# Substitutions in a minibinder against PilI

The target is the twitching motility protein PilI from Propionivibrio, or possibly one domain of it. Its binding site consists mainly of loops and strands, with hydrophobic side chains among polar groups.

Target sequence: MGQRGSLSQFQTYLANRLAGAGSQPAAGLLGVLSGEERWLLPLQDSGEVVPPPPLTAVPLTRPWFAGIANIRGDLYAVTDFAAFCGKEATPRSGSARLLLVGPRQGNNCALLVGRMLGLRNIADLTPTDSETPPHAWVGQTFSDKEGCTWRMLDVRQLMADEGFMSVGS

Starting minibinder, 85 residues: SEKEEELIEYLKVILELQKQIKKSGRIYNQQMLILFIRRLIYENAAEIAEFMENEEIAELLEEVMELMEELMERLAEAMEEAENQ

The predicted pose of the binder on its target:
């Protein structure tokens, strides 16, 4: 049981938030449902979340490349995140959202996800023992009180991933 | 042929996207999309080369390549300006 190390991680997280009072510290984690998997990303790594507008399909692209969105005159490359991870395509239901993830890196990139799960507090999550993740963009795994598993998403590593960049079929 | 029609549609979609990016003027903010388009062109290049005797395909590809070069040049300029800020 890694409770002693987990408490130290949480104590360090809280201390960093308090120490950053003169700037906007990381306030929390944004929860995202993609397929049946629960993902977390630091709120500071997320941009705007919008309902998906109609997408322009691009021929000769991978099935997980959902197309191009125009959001208030800005074009975004849209990746269906569940499909990118090898799961079934995200239903275009009323719960689906585009998570804009690129503006801090000077890019207009978006992830199509199945549902937003709201803000999560790292204090309510217990880090679990992690094997080496299969991709650099898959981070620390956590359990919540209901026993659900959450995975941290490293957006910077995702956008640098060769597979993510290889959109041609 | 059906393949030729597919390639023509592909090239027309690419060209329209390139024109929209150019018109927007926000090249730095569209870096990822520009790079996706370049990667997509590269990954389909061998297939397109098989059909270069089709004049419409050859003409569309030339226009796509000209715009790609222009967008890459503008992207380099925008990145240099961002570094000097």
């Amino acid at each position: 049981m890694g409770q002693r190390g987990s408490l130290s991680q949480f104590q360090t997280y809280l201390a960093n938030r308090l120490a950053g009072a003169g700037s906007q510290p990381a306030a929390g984690l944004l929860g995202v449902l993609s397929g049946e998997e629960r993902w977390l990303l630091p709120l500071q790594d997320s941009g705007e979340v919008v309902p998906p507008p109609p997408l322009t399909a691009v021929p000769l692209t991978r099935p997980w490349f959902a197309g191009i969105a125009n959001i208030r005159g800005d074009l975004y490359a849209v990746t269906d995140f569940a499909a990118f991870c090898g799961k079934e395509a995200t239903p275009r239901s009323g719960s689906a959202r585009l998570l804009l993830v690129g503006p801090r890196q000077g890019n207009n990139c978006a992830l199509l996800v199945g549902r937003m799960l709201g803000l999560r507090n790292i204090a309510d999550l217990t880090p679990t023992d992690s094997e080496t993740p299969p991709h650099a963009w898959v981070g620390q795994t956590f359990s919540d009180k209901e026993g659900c598993t959450w995975r941290m998403l490293d957006v910077r590593q995702l956008m640098a991933d060769e597979g993510f960049m290889s959109v041609g079929s | 042929s059906e393949k030729e029609e597919e390639l023509i549609e592909y090239l027309k979609v690419i060209l329209e996207l390139q024109k929209q990016i150019k018109k927007s003027g926000r090249i730095y903010n569209q870096q990822m999309l520009i790079l996706f388009i370049r990667r997509l062109i590269y990954e389909n290049a061998a297939e397109i080369a098989e059909f270069m005797e089709n004049e419409e395909i050859a003409e569309l590809l030339e226009e796509v390549m000209e715009l790609m070069e222009e967008l890459m040049e503008r992207l380099a300029e925008a990145m240099e300006e961002a570094e000097n800020q």

Binder helix 1 lies against target V58, P59, L60 and I68, the following loop meets target G73, D74 and N108, and helix 2 reaches target F65, L75, A77 and the C-terminal tail. All structures and binding effects here are computed rather than measured, and may be mistaken. Each variant is made from, and compared with, the best design so far. Substituted positions always belong to the binder.

## Q30N+L33I+E43K

Loop residue Q30 grazes target L75 and N108. In helix 2, L33 rests on target L75, and E43 hydrogen-bonds to target S166 and G168. The variant greatly outperforms the start in silico and is carried forward.

N30 hydrogen-bonds to the target backbone at G73 and L75, while I33 contacts target L75, Y76, A77 and N108. Binder L17 gains target T56 and L75, and binder Q20 bonds to target N70. The shorter amide and β-branched isoleucine may fit well enough to outweigh hydrogen bonds lost at binder positions 29, 32 and 43, though no substitution is isolated.

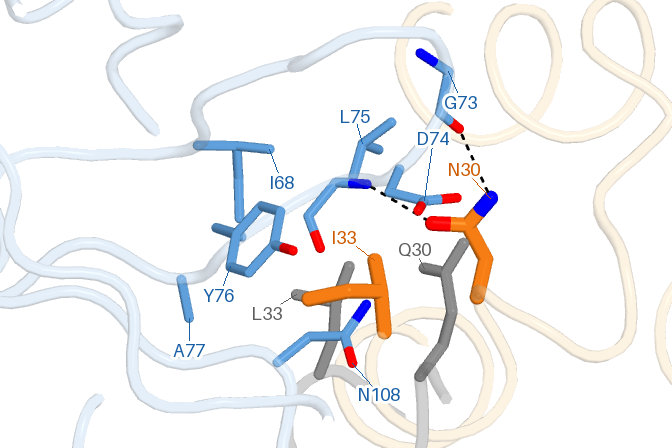
L33I and Q30N near target G73, L75, Y76 and N108, with old side chains gray, new ones orange and target residues blue. The close-ups each come from a single predicted structure, whose polar contacts are dashed; a bond that most other predictions lack is treated as absent in the text.

## E6R+L17G+F36Q

In helix 1, E6 touches target L60, and L17 touches target T56, I68 and L75; in helix 2, F36 meets target F65 and V167. The combination is predicted to be very harmful. The binder cannot be placed reliably, perhaps because hydrophobic contact is stripped from both helices.

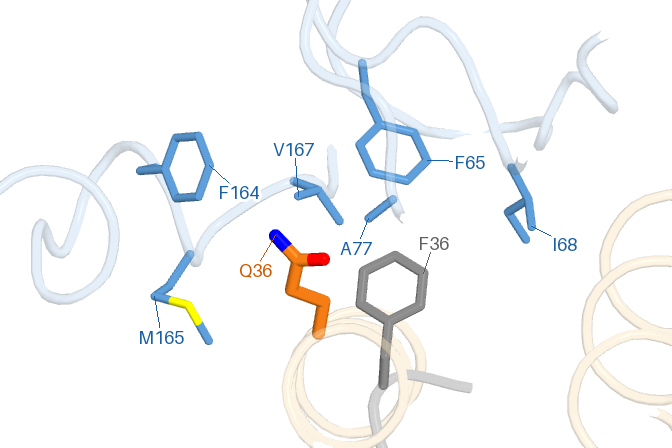
F36Q near target F65, A77 and V167.

## K3L+E9M+L17I

Along helix 1, K3 brushes target L60, E9 rests on target P59, and L17 spans target T56, I68 and L75. This variant underperforms badly in silico. L3 has no stable contact, M9 and I17 touch only lightly, and binder Q20 loses its bond to target N70. Leucine's shape may matter as well as its hydrophobicity.

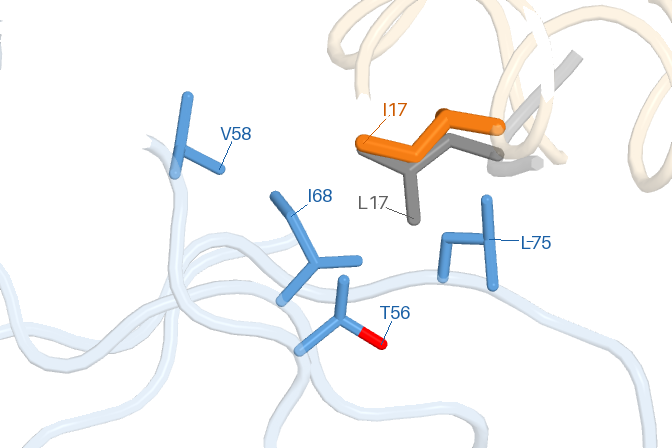
L17I near target T56, V58, I68 and L75.

## L17R+R26G+N44F

L17 covers target I68 and L75, loop residue R26 forms a salt bridge with target D74, and N44 in helix 2 skims target L60. The set is computed to be highly unfavorable. No dependable complex emerges, plausibly because a charge enters a hydrophobic patch while the salt bridge disappears.

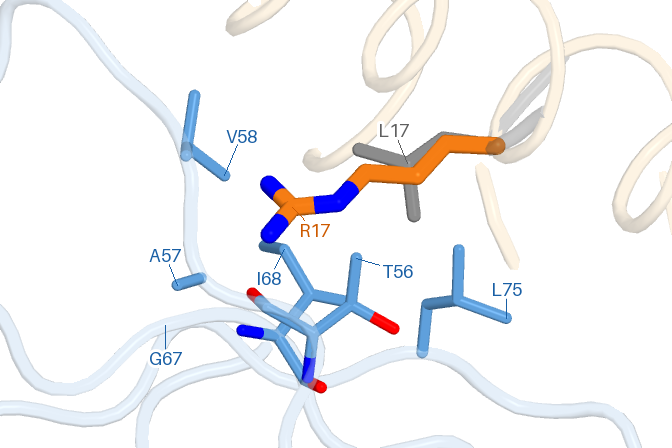
L17R, superimposed on the earlier pose, near target T56, V58, I68 and L75.

## R26Y+I33Y+N44I

R26 pairs with target D74, I33 sits against target L75, Y76, A77 and N108, and N44 grazes target L60. Predicted binding is much weaker. The binder's position becomes uncertain; lost charge pairing and added bulk at position 33 could both contribute.

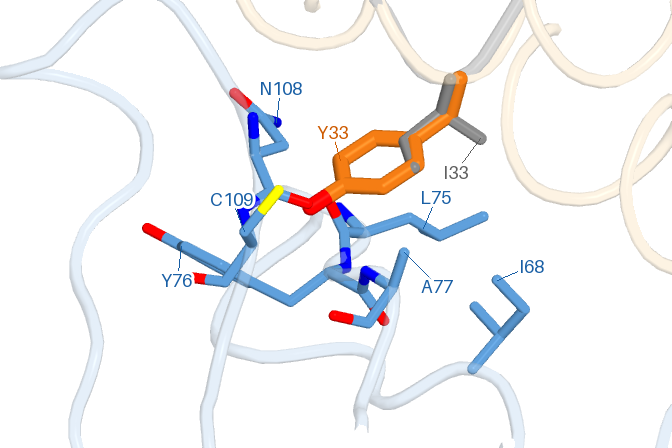
I33Y, superimposed on the earlier pose, near target L75, Y76, A77 and N108.

## Y10Q+L17K+S24V

In helix 1, Y10 lies on target P59 and L60, L17 on target I68 and L75, and S24 on target G73. Together the substitutions are predicted to be very harmful. No trustworthy arrangement is found, possibly because glutamine and lysine are poor partners for these nonpolar surfaces.

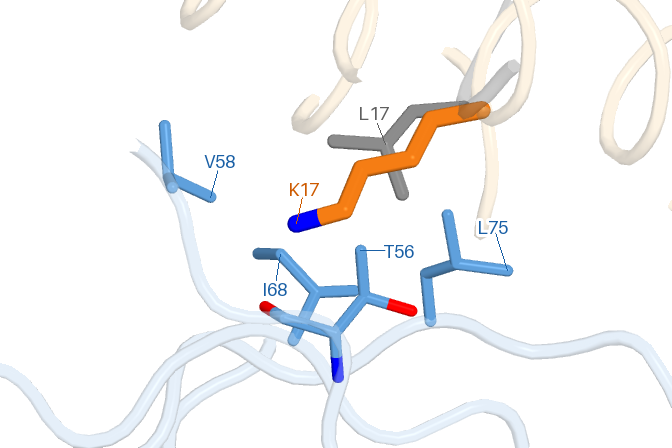
L17K, superimposed on the earlier pose, near target T56, I68 and L75.

## L17G+F36L+N44F

L17 contacts target T56, I68 and L75, F36 contacts target F65 and V167, and N44 brushes target L60. In silico, the variant underperforms by a wide margin. Its placement is unresolved. Glycine, which removes a side chain and tends to destabilize helices, is a plausible cause.

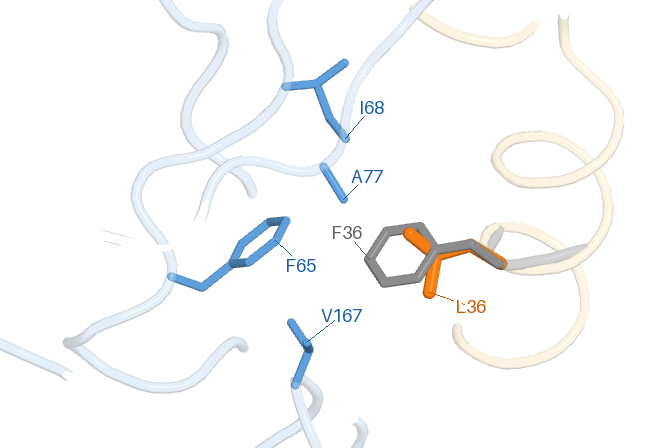
F36L, superimposed on the earlier pose, near target F65, A77 and V167.

## I33Y

I33 nestles against target L75, Y76, A77 and N108. Tyrosine here is computed to be strongly unfavorable. This substitution alone leaves the binder without a reliable pose, suggesting that the ring is too large for the space beside the target strand.

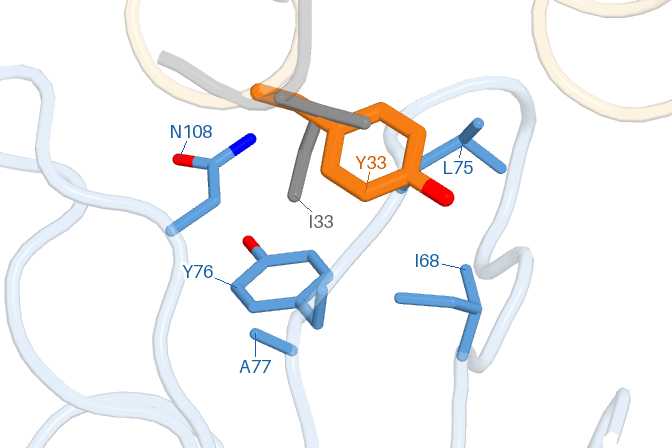
I33Y near target I68, L75, Y76, A77 and N108.

## Y10W+I21F+I33V

Y10 covers target P59 and L60, while I21 in helix 1 and I33 both touch target L75. The variant is predicted to bind far more weakly. No clear binding mode remains. All three replacements are hydrophobic, so size may be responsible: two positions grow and one shrinks.

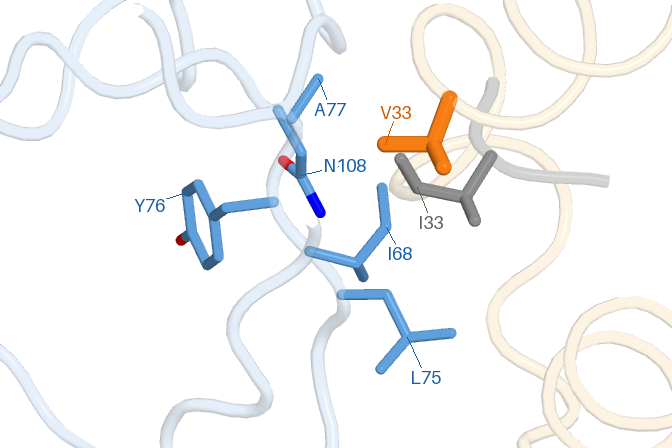
I33V near target L75, Y76, A77 and N108.

## E9R+E16V+R26P

E9 rests on target P59, E16 in helix 1 skims target T56, and R26 engages target G73 and D74. The variant underperforms in silico. R9 only grazes the proline, and V16 and P26 make no lasting contact. Losing the salt bridge, along with contacts from binder L17 and Q20, probably outweighs new packing by binder Y28, M32 and F36.

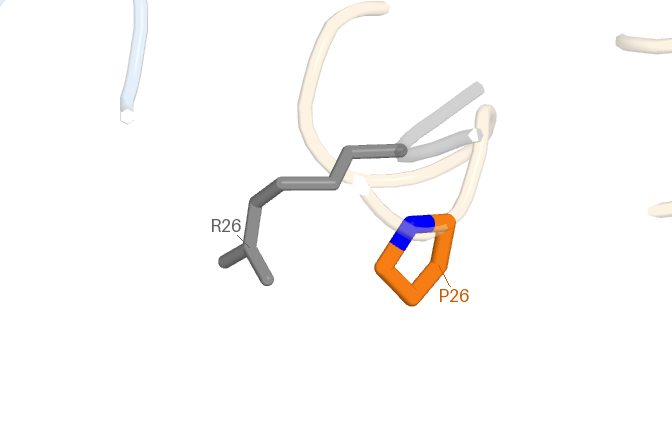
R26P, with the old binder superimposed on the new pose and no target residue close enough to draw.

## N29Y

Loop residue N29 hydrogen-bonds through its backbone to target N108. The substitution is predicted to be harmful. That bond survives, but binder L17 loses target T56 and L75. The local contacts do not explain the result.

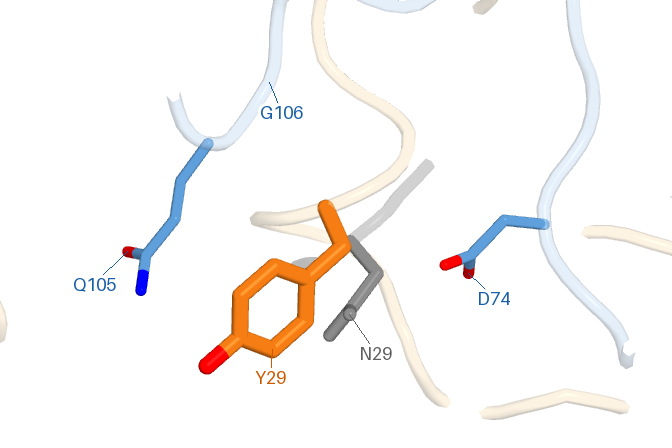
N29Y near target D74, Q105 and G106.

## E16A+L17Y+L40F

E16 brushes target T56, L17 lies on target T56, I68 and L75, and L40 in helix 2 lightly meets target V58, T61 and G168. The computed effect is very unfavorable. The complex is poorly defined, perhaps because two aromatic rings crowd spaces that accommodate leucine.

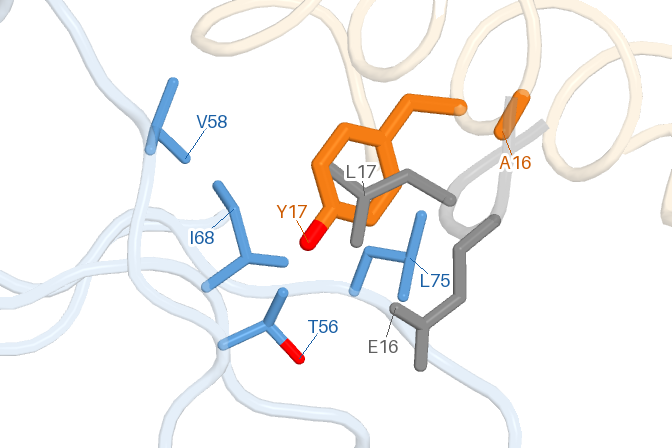
L17Y and E16A near target T56, V58, I68 and L75.

## R26Y

R26 leans on target G73 and pairs with target D74. Much weaker binding is predicted for tyrosine. Y26 scarcely reaches either residue, and binder L17, Q20 and K43 lose contacts, although R39 and L40 gain some. The likeliest cause is that neutral tyrosine cannot replace the salt bridge.

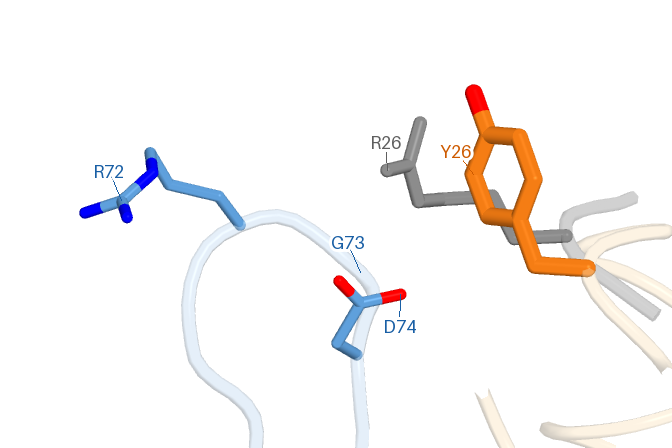
R26Y near target R72, G73 and D74.

## Y10F

Y10 lies across target P59 and L60. Removing its hydroxyl is predicted to be helpful, and this variant becomes the best design so far. F10 keeps both contacts, and binder L40 settles against target T61. A less polar ring of similar size may better suit the proline and leucine.

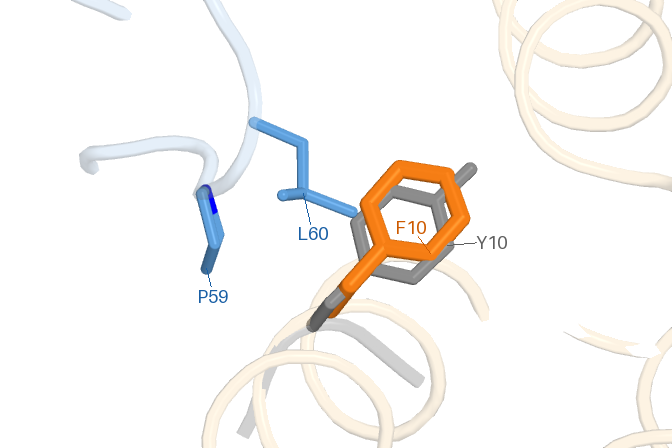
Y10F near target P59 and L60.

## V13T

V13 in helix 1 touches target V58 and P59. The substitution is predicted to be harmless but brings no clear gain, so it is not carried forward here. T13 keeps both contacts, probably because threonine resembles valine in shape.

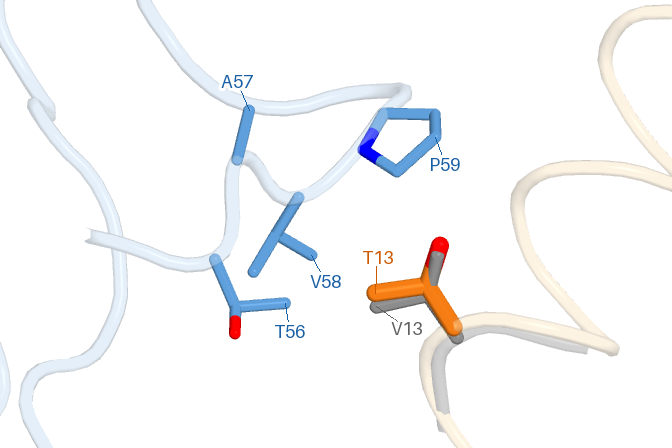
V13T near target T56, A57, V58 and P59.

## V13T+M32S+F36L

V13 touches target V58 and P59, M32 in helix 2 grazes target G106, N107 and N108, and F36 meets target F65 and V167. The variant outperforms the best design so far in silico, and all three substitutions are kept.

T13 preserves its contacts, S32 rests on target N107 and hydrogen-bonds to the backbone of target N108, and L36 only brushes target F65, A77 and V167. Since V13T alone changes little, a small polar serine suiting this loop is a plausible explanation, but its effect cannot be separated from that of F36L.

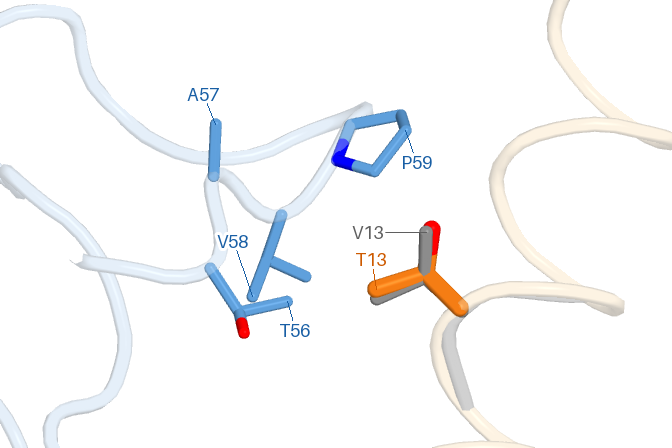
V13T in the combined variant, near target V58 and P59.

## Final design and interface preferences

The best design overall carries Y10F+V13T+Q30N+M32S+L33I+F36L+E43K. It greatly outperforms the start in silico, and its interface is confidently predicted.

Final sequence: SEKEEELIEFLKTILELQKQIKKSGRIYNNQSIILLIRRLIYKNAAEIAEFMENEEIAELLEEVMELMEELMERLAEAMEEAENQ

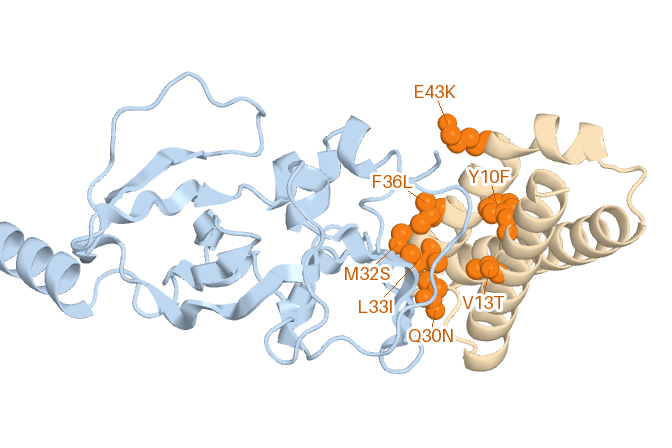
The final complex, with the target pale blue, the binder pale orange and side chains that differ from the start as orange spheres.

On binder helix 1, the predictions favor phenylalanine at 10 against target P59 and L60, valine or threonine at 13, and leucine at 17 against target I68 and L75. Every replacement of L17 underperforms, though always alongside other substitutions.

In the binder loop, they favor arginine at 26 for target D74, asparagine over tyrosine at 29, and asparagine at 30 to bond with the target backbone. On helix 2, they favor serine at 32 and isoleucine at 33, and they accept leucine at 36 and lysine at 43. Support for N30 and these helix 2 residues comes mostly from combined substitutions.

The clearest choices to avoid are tyrosines at binder positions 26 and 33. With less certainty, the predictions also disfavor glycine, positive charge, β-branching or an aromatic ring at position 17.